Client: The target is a DUF1697 domain-containing protein from a Verrucomicrobiota bacterium.

Target sequence: MSSVVFLRGVNVGGANRCQPAVIAKQLAKFGVINIGAVGTFVVREDVTESAVRNAFAKKLPFKCEIMIVPAPDVIRLASKDPFAQEPSGENITRFVNVLAKRVRTPPALPLSLPSDDDWLLKVIAIQDRFVLGLYRRQMKAISYLGKVEKLLGVPATNRNWNTIEKVVKILATNR

Starting minibinder: MSFLEKYLKEKYGITLAELQEIASGSEELKSMFSEVVAADDKDPEAMKKALKKLQERLLDHYIN

In silico complex, binder last:
Amino acid sequence: MSSVVFLRGVNVGGANRCQPAVIAKQLAKFGVINIGAVGTFVVREDVTESAVRNAFAKKLPFKCEIMIVPAPDVIRLASKDPFAQEPSGENITRFVNVLAKRVRTPPALPLSLPSDDDWLLKVIAIQDRFVLGLYRRQMKAISYLGKVEKLLGVPATNRNWNTIEKVVKILATNR
Amino acid sequence: MSFLEKYLKEKYGITLAELQEIASGSEELKSMFSEVVAADDKDPEAMKKALKKLQERLLDHYIN
């Protein structure tokens, strides 16, 4: 089955620099397609998670957490149109946190910070290894991302929901 | 309360400690944070410009 790979902490700031497109070419035997600049990949070939993890670890010039999820889980997540009832706008970002593992006891949702009436970050769903939310495009909202990760107690990597939409589009056209 | 701290609260709704924490994600962000702090009340316009630049890099760092 196809899989999706999310690297944690790649090409952000001055550390952990690599060229994701070059890595994808170096892993062409797994049918790897690079999305964006921060380490998101579709792996088209039916290979084990262990083989995918080892292949990426060998090509990366640094150690990082490698989140690997089955492609059907990403497709199923997106097919539910999870943001359909949520506000949108230029200053609202839809995000997904990909978790290293499932949260055993998730908090009550929605979780709005600092409050329901004046939210800057809102977690709307936790499904499998995915945390879905919205945040307003302000530095204070970013500080709440760290608080959410600490509250859940599981390492996470953040993506704009648009990246998930690109992944799904690629999976639909390339099997 | 310093000029920087007042400006952060009024303009961005954030404390200096919170800014320092989110800027700790890389050496580049730490360096940009230090530049903002160094400018503070010596050159308020340079501080504001450096802070706006830091905000853009922070948003890129966390939004991806």

Consultant: All structures and binding changes here are computed predictions, not laboratory measurements.

Client: What happens with Ile14Trp and Asn64Trp in the binder?

Consultant: The pair is disfavored by the calculation. In the starting design, our reference, loop residue Ile14 rests against target Met139 and Lys140, and terminal Asn64 against target Val38. The variant has no reliable placement, perhaps because one or both tryptophans are too bulky.

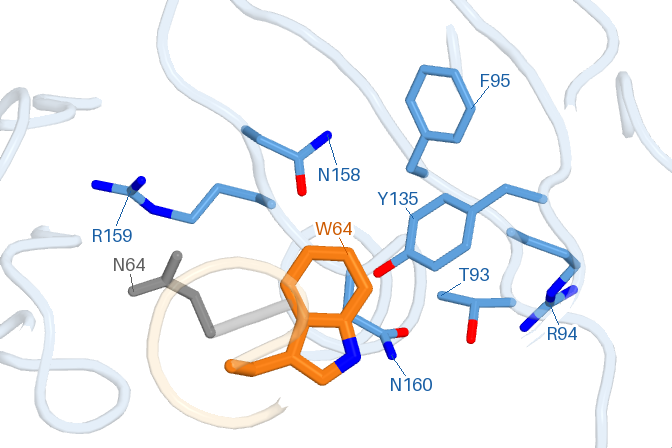
Asn64Trp overlaid on the reference near target Tyr135 and Asn158, with old side chains gray, new ones orange and target residues blue. Throughout, dashed lines are the polar contacts of just the one model drawn; a bond that most other predictions lack is treated as absent in the text.

Client: And Leu59Asp with Tyr62Phe?

Consultant: Predicted affinity decreases, and the binding pose becomes uncertain. Both helix 4 residues originally contact target Ile142, with Leu59 also meeting Arg137. A charge beside that greasy isoleucine could be costly, though the missing tyrosine hydroxyl may also matter.

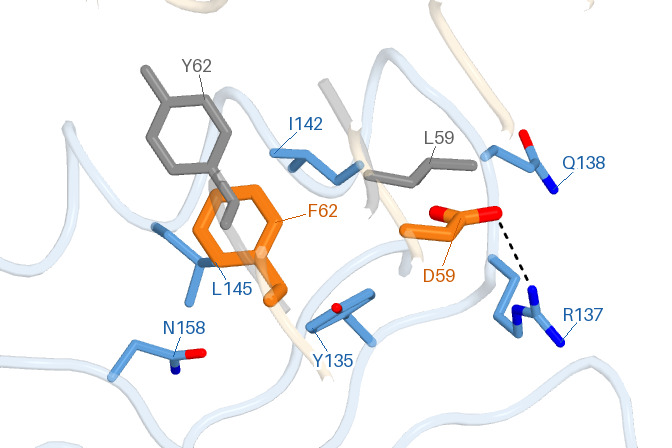
Leu59Asp and Tyr62Phe beside target Arg137 and Ile142.

Client: How about Leu58Tyr alone?

Consultant: It is predicted to bind more weakly, with no dependable pose. Leu58 in helix 4 lies against target Met139, where a longer, rigid ring with a polar tip may not fit.

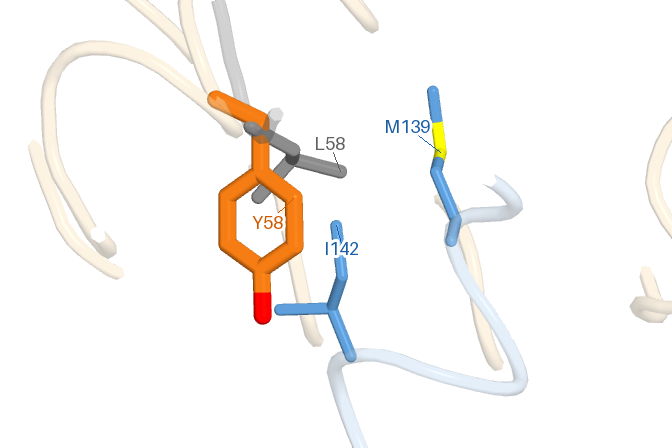
Leu58Tyr with target Met139 and Ile142.

Client: What about Ile14Tyr plus Glu28Tyr?

Consultant: The calculation disfavors them and cannot place the variant convincingly. Ile14 normally contacts target Met139 and Lys140, while Glu28 in helix 3 only grazes target Gly13 and Gly14. Crowding at 14 is plausible, but the swaps cannot be separated.

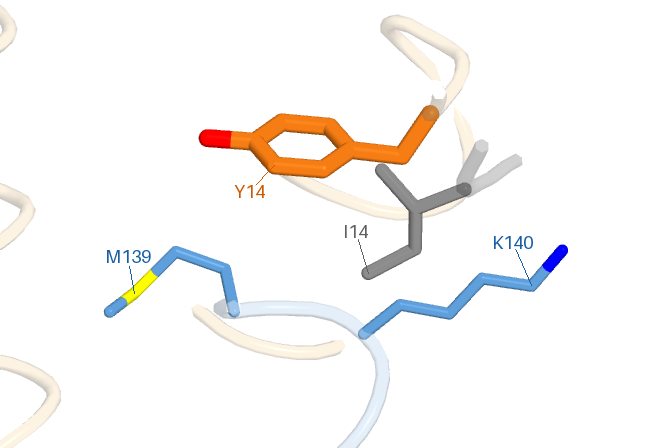
Ile14Tyr next to target Met139 and Lys140.

Client: Suppose we combine Leu19Tyr, Ile22Val and Gln55Phe.

Consultant: Predicted affinity decreases. In the reference, Ile22 in helix 2 meets target Ile142 and Ser143, Gln55 in helix 4 leans on target Met139, and Leu19 brushes that methionine. Two added rings might crowd it while valine reaches less far, but no clear pose emerges to check this.

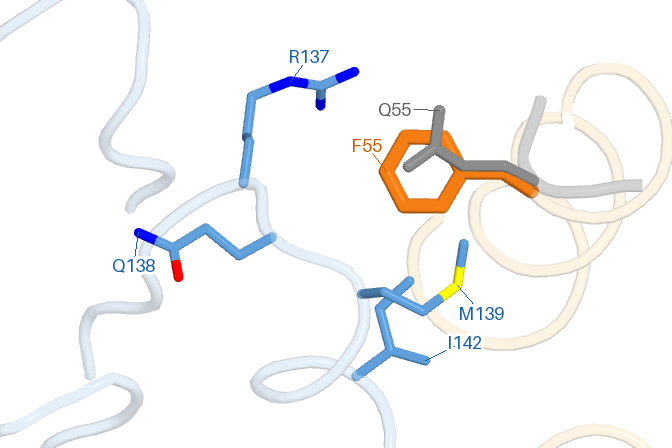
Gln55Phe near target Gln138 and Met139.

Client: How do Glu18Ile and Glu28Gln fare?

Consultant: They are disfavored by the calculation, which settles on no trustworthy arrangement. Glu18 in helix 2 forms a salt bridge with target Lys140 that isoleucine cannot make. That seems a likelier cause than altering Glu28, which hardly reaches the target.

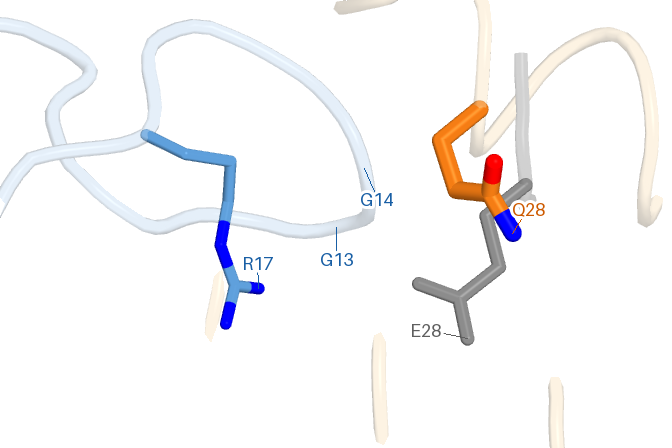
Glu28Gln near target Gly13, Gly14 and Arg17.

Client: And Ile63Phe with Asn64Glu?

Consultant: This variant is predicted to bind more tightly and becomes the reference. In the binder's tail, Ile63 contacts only target Tyr135, whereas Phe63 adds Arg136, Arg137 and Ile142. Glu64 leaves target Val38 and skims Asn160. Binder Leu59 loses target Ile142 but gains Gln138 and a backbone hydrogen bond to Arg137. The ring's broader coverage probably helps, although the swaps arrive together.

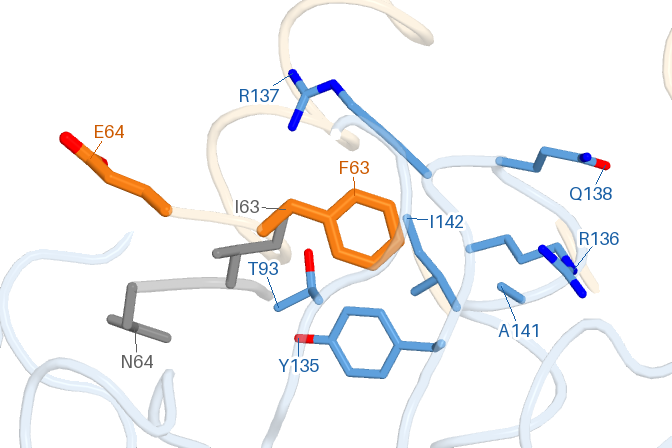
Ile63Phe and Asn64Glu with target Tyr135, Arg136, Arg137 and Ile142.

Client: What do Ile14Gln, Glu18Ile and Gln55Lys do?

Consultant: Predicted affinity decreases, and the placement is unreliable. The swaps remove Glu18's salt bridges to target Lys140 and Lys147, make Ile14's contact with target Met139 polar, and put a positive charge at 55 beside that methionine. Any of these could contribute.

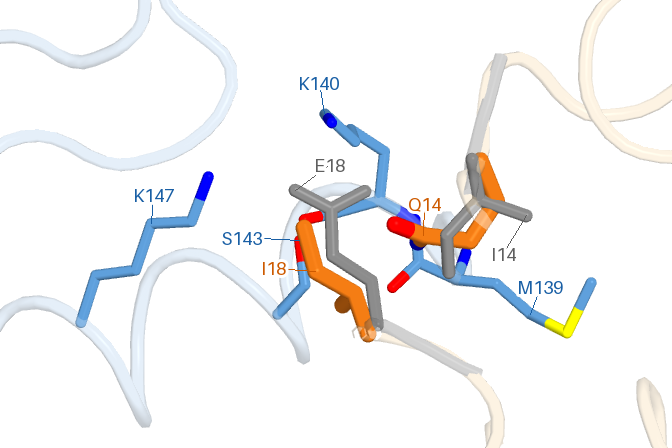
Ile14Gln and Glu18Ile overlaid on the reference by target Met139, Lys140 and Lys147.

Client: What about Leu59Phe?

Consultant: Predicted affinity increases greatly, so this is the new reference. Leucine contacts target Arg137, Gln138 and Met139; phenylalanine keeps those and adds Tyr135 and Ile142. Binder Phe63 also gains target Leu145 and Asn158. The larger nonpolar surface apparently outweighs the loss of backbone hydrogen bonds from binder residues 59 and 62 and of Asp60's salt bridge to target Arg137.

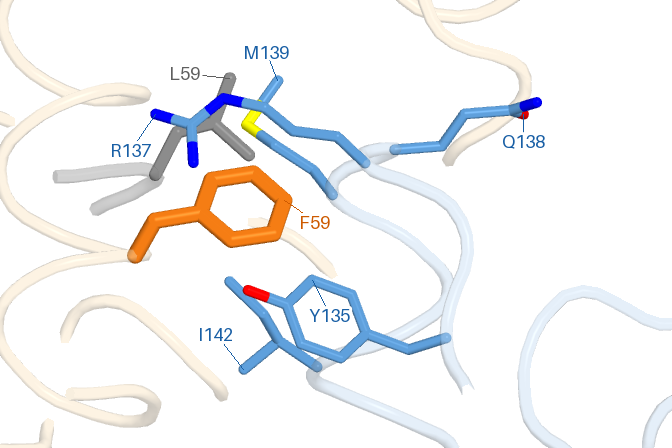
Leu59Phe among target Tyr135, Arg137, Met139 and Ile142.

Client: And Gly25Ala together with Glu64Arg?

Consultant: The calculation favors the pair, and both carry forward. Position 25 in helix 2 makes no lasting target contact either way, though alanine may steady the helix. Where Glu64 only skims the surface, Arg64 hydrogen-bonds to the backbone of target Val10 and Asn11, lies against Val12, Val38 and Asn158, and bonds to Asn158 through its own backbone. Arginine's reach and hydrogen-bond donors probably suit that loop, but its share is not isolated.

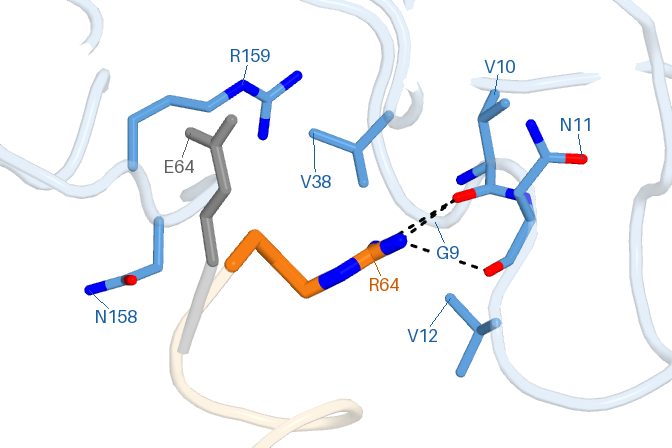
Glu64Arg with target Val10, Asn11, Val38 and Asn158.

Client: How does Glu21Ala with Phe59Lys compare?

Consultant: It is predicted to bind much more weakly, with no credible pose. Glu21 in helix 2 gives up a salt bridge to target Lys150. Lysine at 59 replaces the ring lying between target Tyr135, Met139 and Ile142 with a positive charge near Arg137, which I suspect costs more.

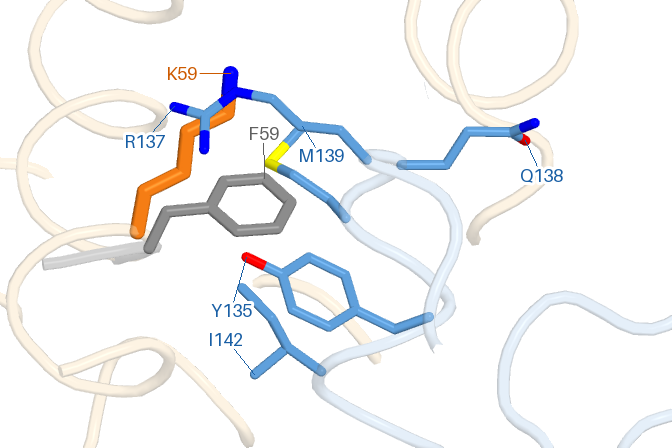
Glu21Ala's companion swap, Phe59Lys, overlaid on the reference near target Tyr135, Arg137 and Ile142.

Client: What does Glu56Trp do?

Consultant: Predicted affinity is essentially unchanged, so Glu56 stays. Either side chain at this helix 4 position merely grazes target Arg137, and the extra bulk seems to find nothing to cover.

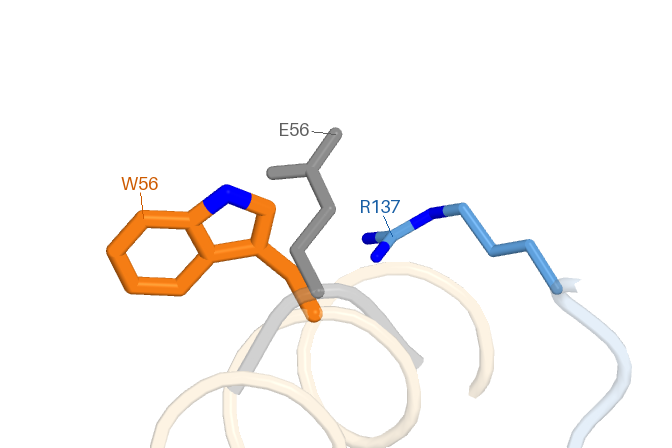
Glu56Trp near target Arg137.

Client: And Phe63Met?

Consultant: It is strongly disfavored by the calculation. Phe63 nestles among target Leu121, Tyr135, Ile142 and Leu145, but methionine retains only Tyr135. Binder Phe59 also loses Tyr135, and Arg64 loses its hydrogen bonds to target Val10 and Asn158. The ring may therefore position its neighbors too.

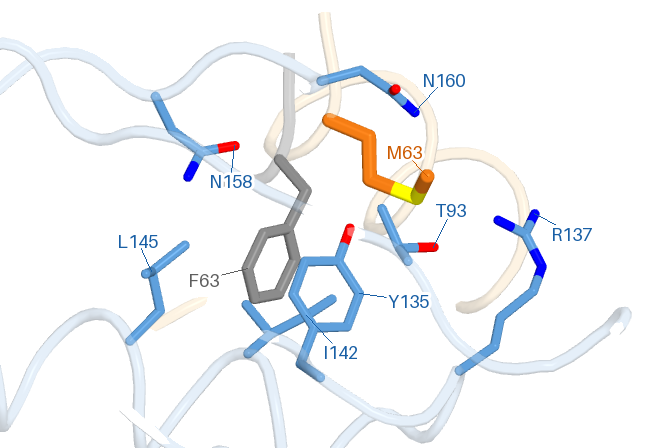
Phe63Met with target Tyr135, Ile142 and Leu145.

Client: What about Phe63Ile?

Consultant: Predicted affinity decreases sharply. Isoleucine keeps target Tyr135 and Leu145 but misses Leu121 and Ile142. Binder Phe59 slips off target Met139, and Arg64 loses its backbone bond to target Asn158. Taken with methionine, this suggests that being hydrophobic is insufficient here, and that the ring's size and flat shape matter.

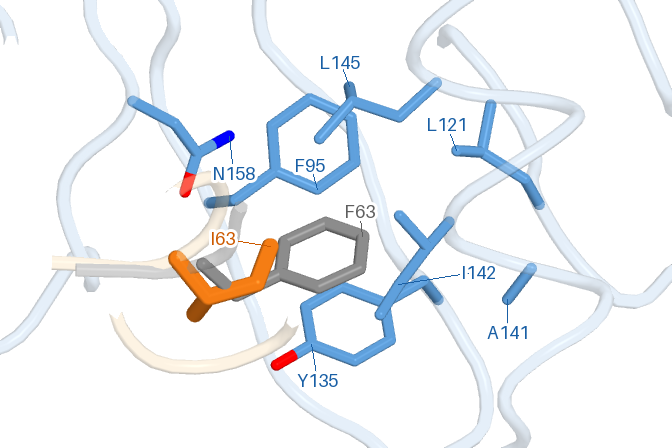
Phe63Ile among target Leu121, Tyr135, Ile142 and Leu145.

Client: Suppose we pair Glu18Ser with Gln55Phe.

Consultant: That variant is predicted to bind far more weakly, and its pose is uncertain. Serine cannot replace Glu18's salt bridge to target Lys140, and phenylalanine may crowd target Met139, where Gln55 rests. Neither position changes alone in any variant so far, so the cause stays open.

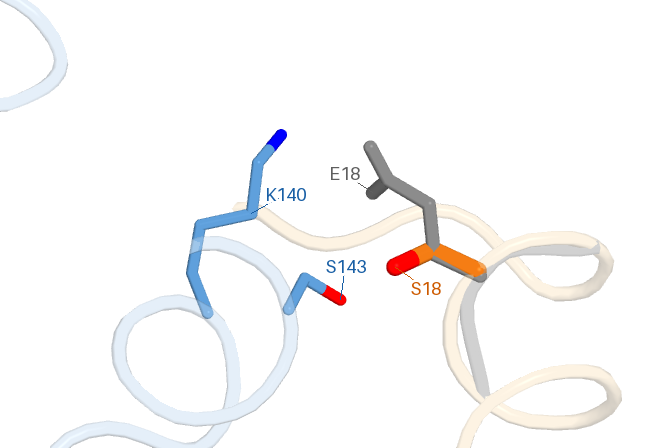
Glu18Ser overlaid on the reference beside target Lys140 and Ser143.

Client: And Glu28Ser?

Consultant: Predicted affinity stays about level, and the reference stands. Glutamate's faint contact with target Gly13 and Gly14 disappears with the shorter serine, suggesting it contributes little.

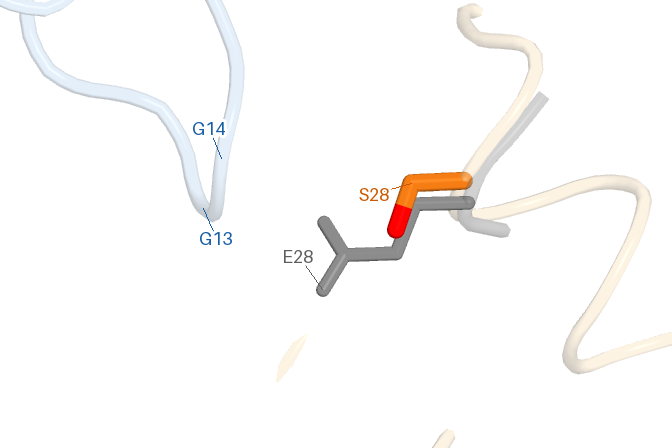
Glu28Ser near target Gly13 and Gly14.

Client: What about Tyr12Arg, Glu28Ile and Gln55Glu?

Consultant: Predicted affinity increases, and all three join the reference. Arg12 in helix 1 and Glu55 contact target Met139, as their predecessors do. Ile28 settles against target Gly13, whose exposed backbone may suit a nonpolar side chain, though no swap can be credited individually. Binder Glu21 loses its salt bridge to target Lys150, so that pairing looks dispensable.

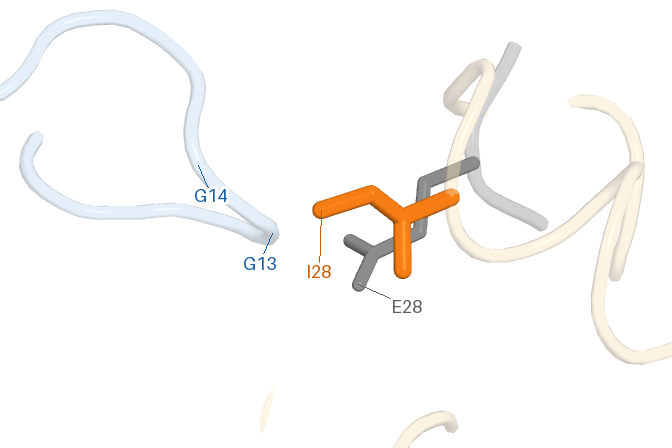
Glu28Ile beside target Gly13 and Gly14.

Client: And Leu19Gln?

Consultant: The calculation disfavors it heavily and finds no reliable pose. Leu19 only brushes target Met139, so its target contacts do not explain this. Perhaps it helps hold the binder's helices together, which polar glutamine would do poorly.

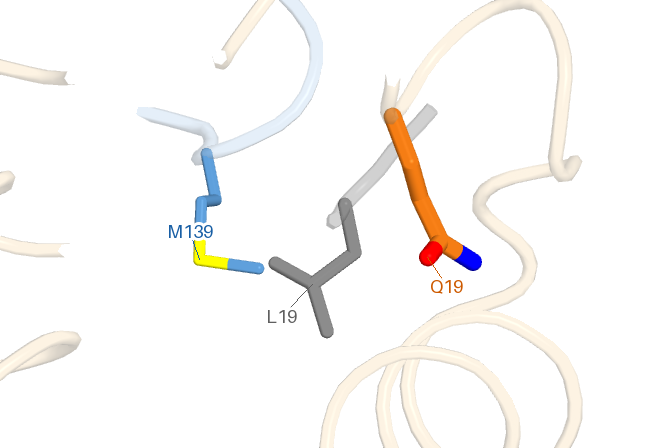
Leu19Gln near target Met139.

Client: Which design comes out best overall?

Consultant: The one combining Tyr12Arg, Gly25Ala, Glu28Ile, Gln55Glu, Leu59Phe, Ile63Phe and Asn64Arg. It is predicted to bind much more tightly than the starting design, with a confidently modelled interface.

Its sequence: MSFLEKYLKEKRGITLAELQEIASASEILKSMFSEVVAADDKDPEAMKKALKKLEERLFDHYFR

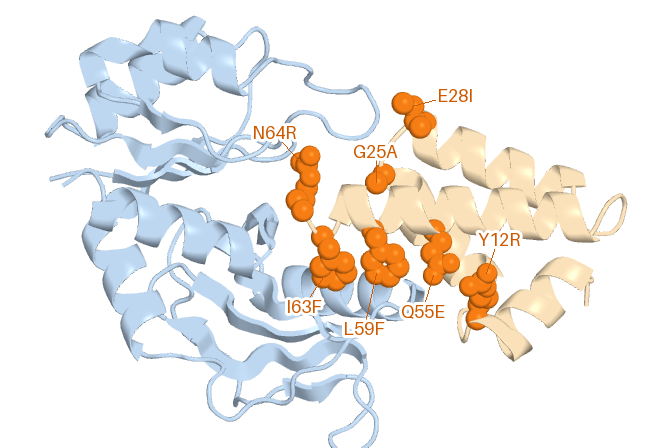
The final complex, with the target pale blue, the binder pale orange and side chains that differ from the start as orange spheres.

Client: So what does this target want from a binder?

Consultant: The predictions most clearly favor phenylalanine at binder positions 59 and 63, together covering target Leu121, Tyr135, Met139, Ile142 and Leu145. Ile22 and Tyr62 also contact target Ile142, and Ile14 sits against target Met139. With evidence only from combined swaps, they favor Arg64 bonding to the backbone of target Val10 and Asn11, Glu18 pairing with target Lys140, and Ile28 against target Gly13.

They argue against methionine or isoleucine at 63, tyrosine at 58 and glutamine at 19. Less certainly, they disfavor charge at 59, aromatic rings at 14 or 55, and losing the acid at 18. Extra bulk at 56, on the edge of the interface, brings no predicted gain.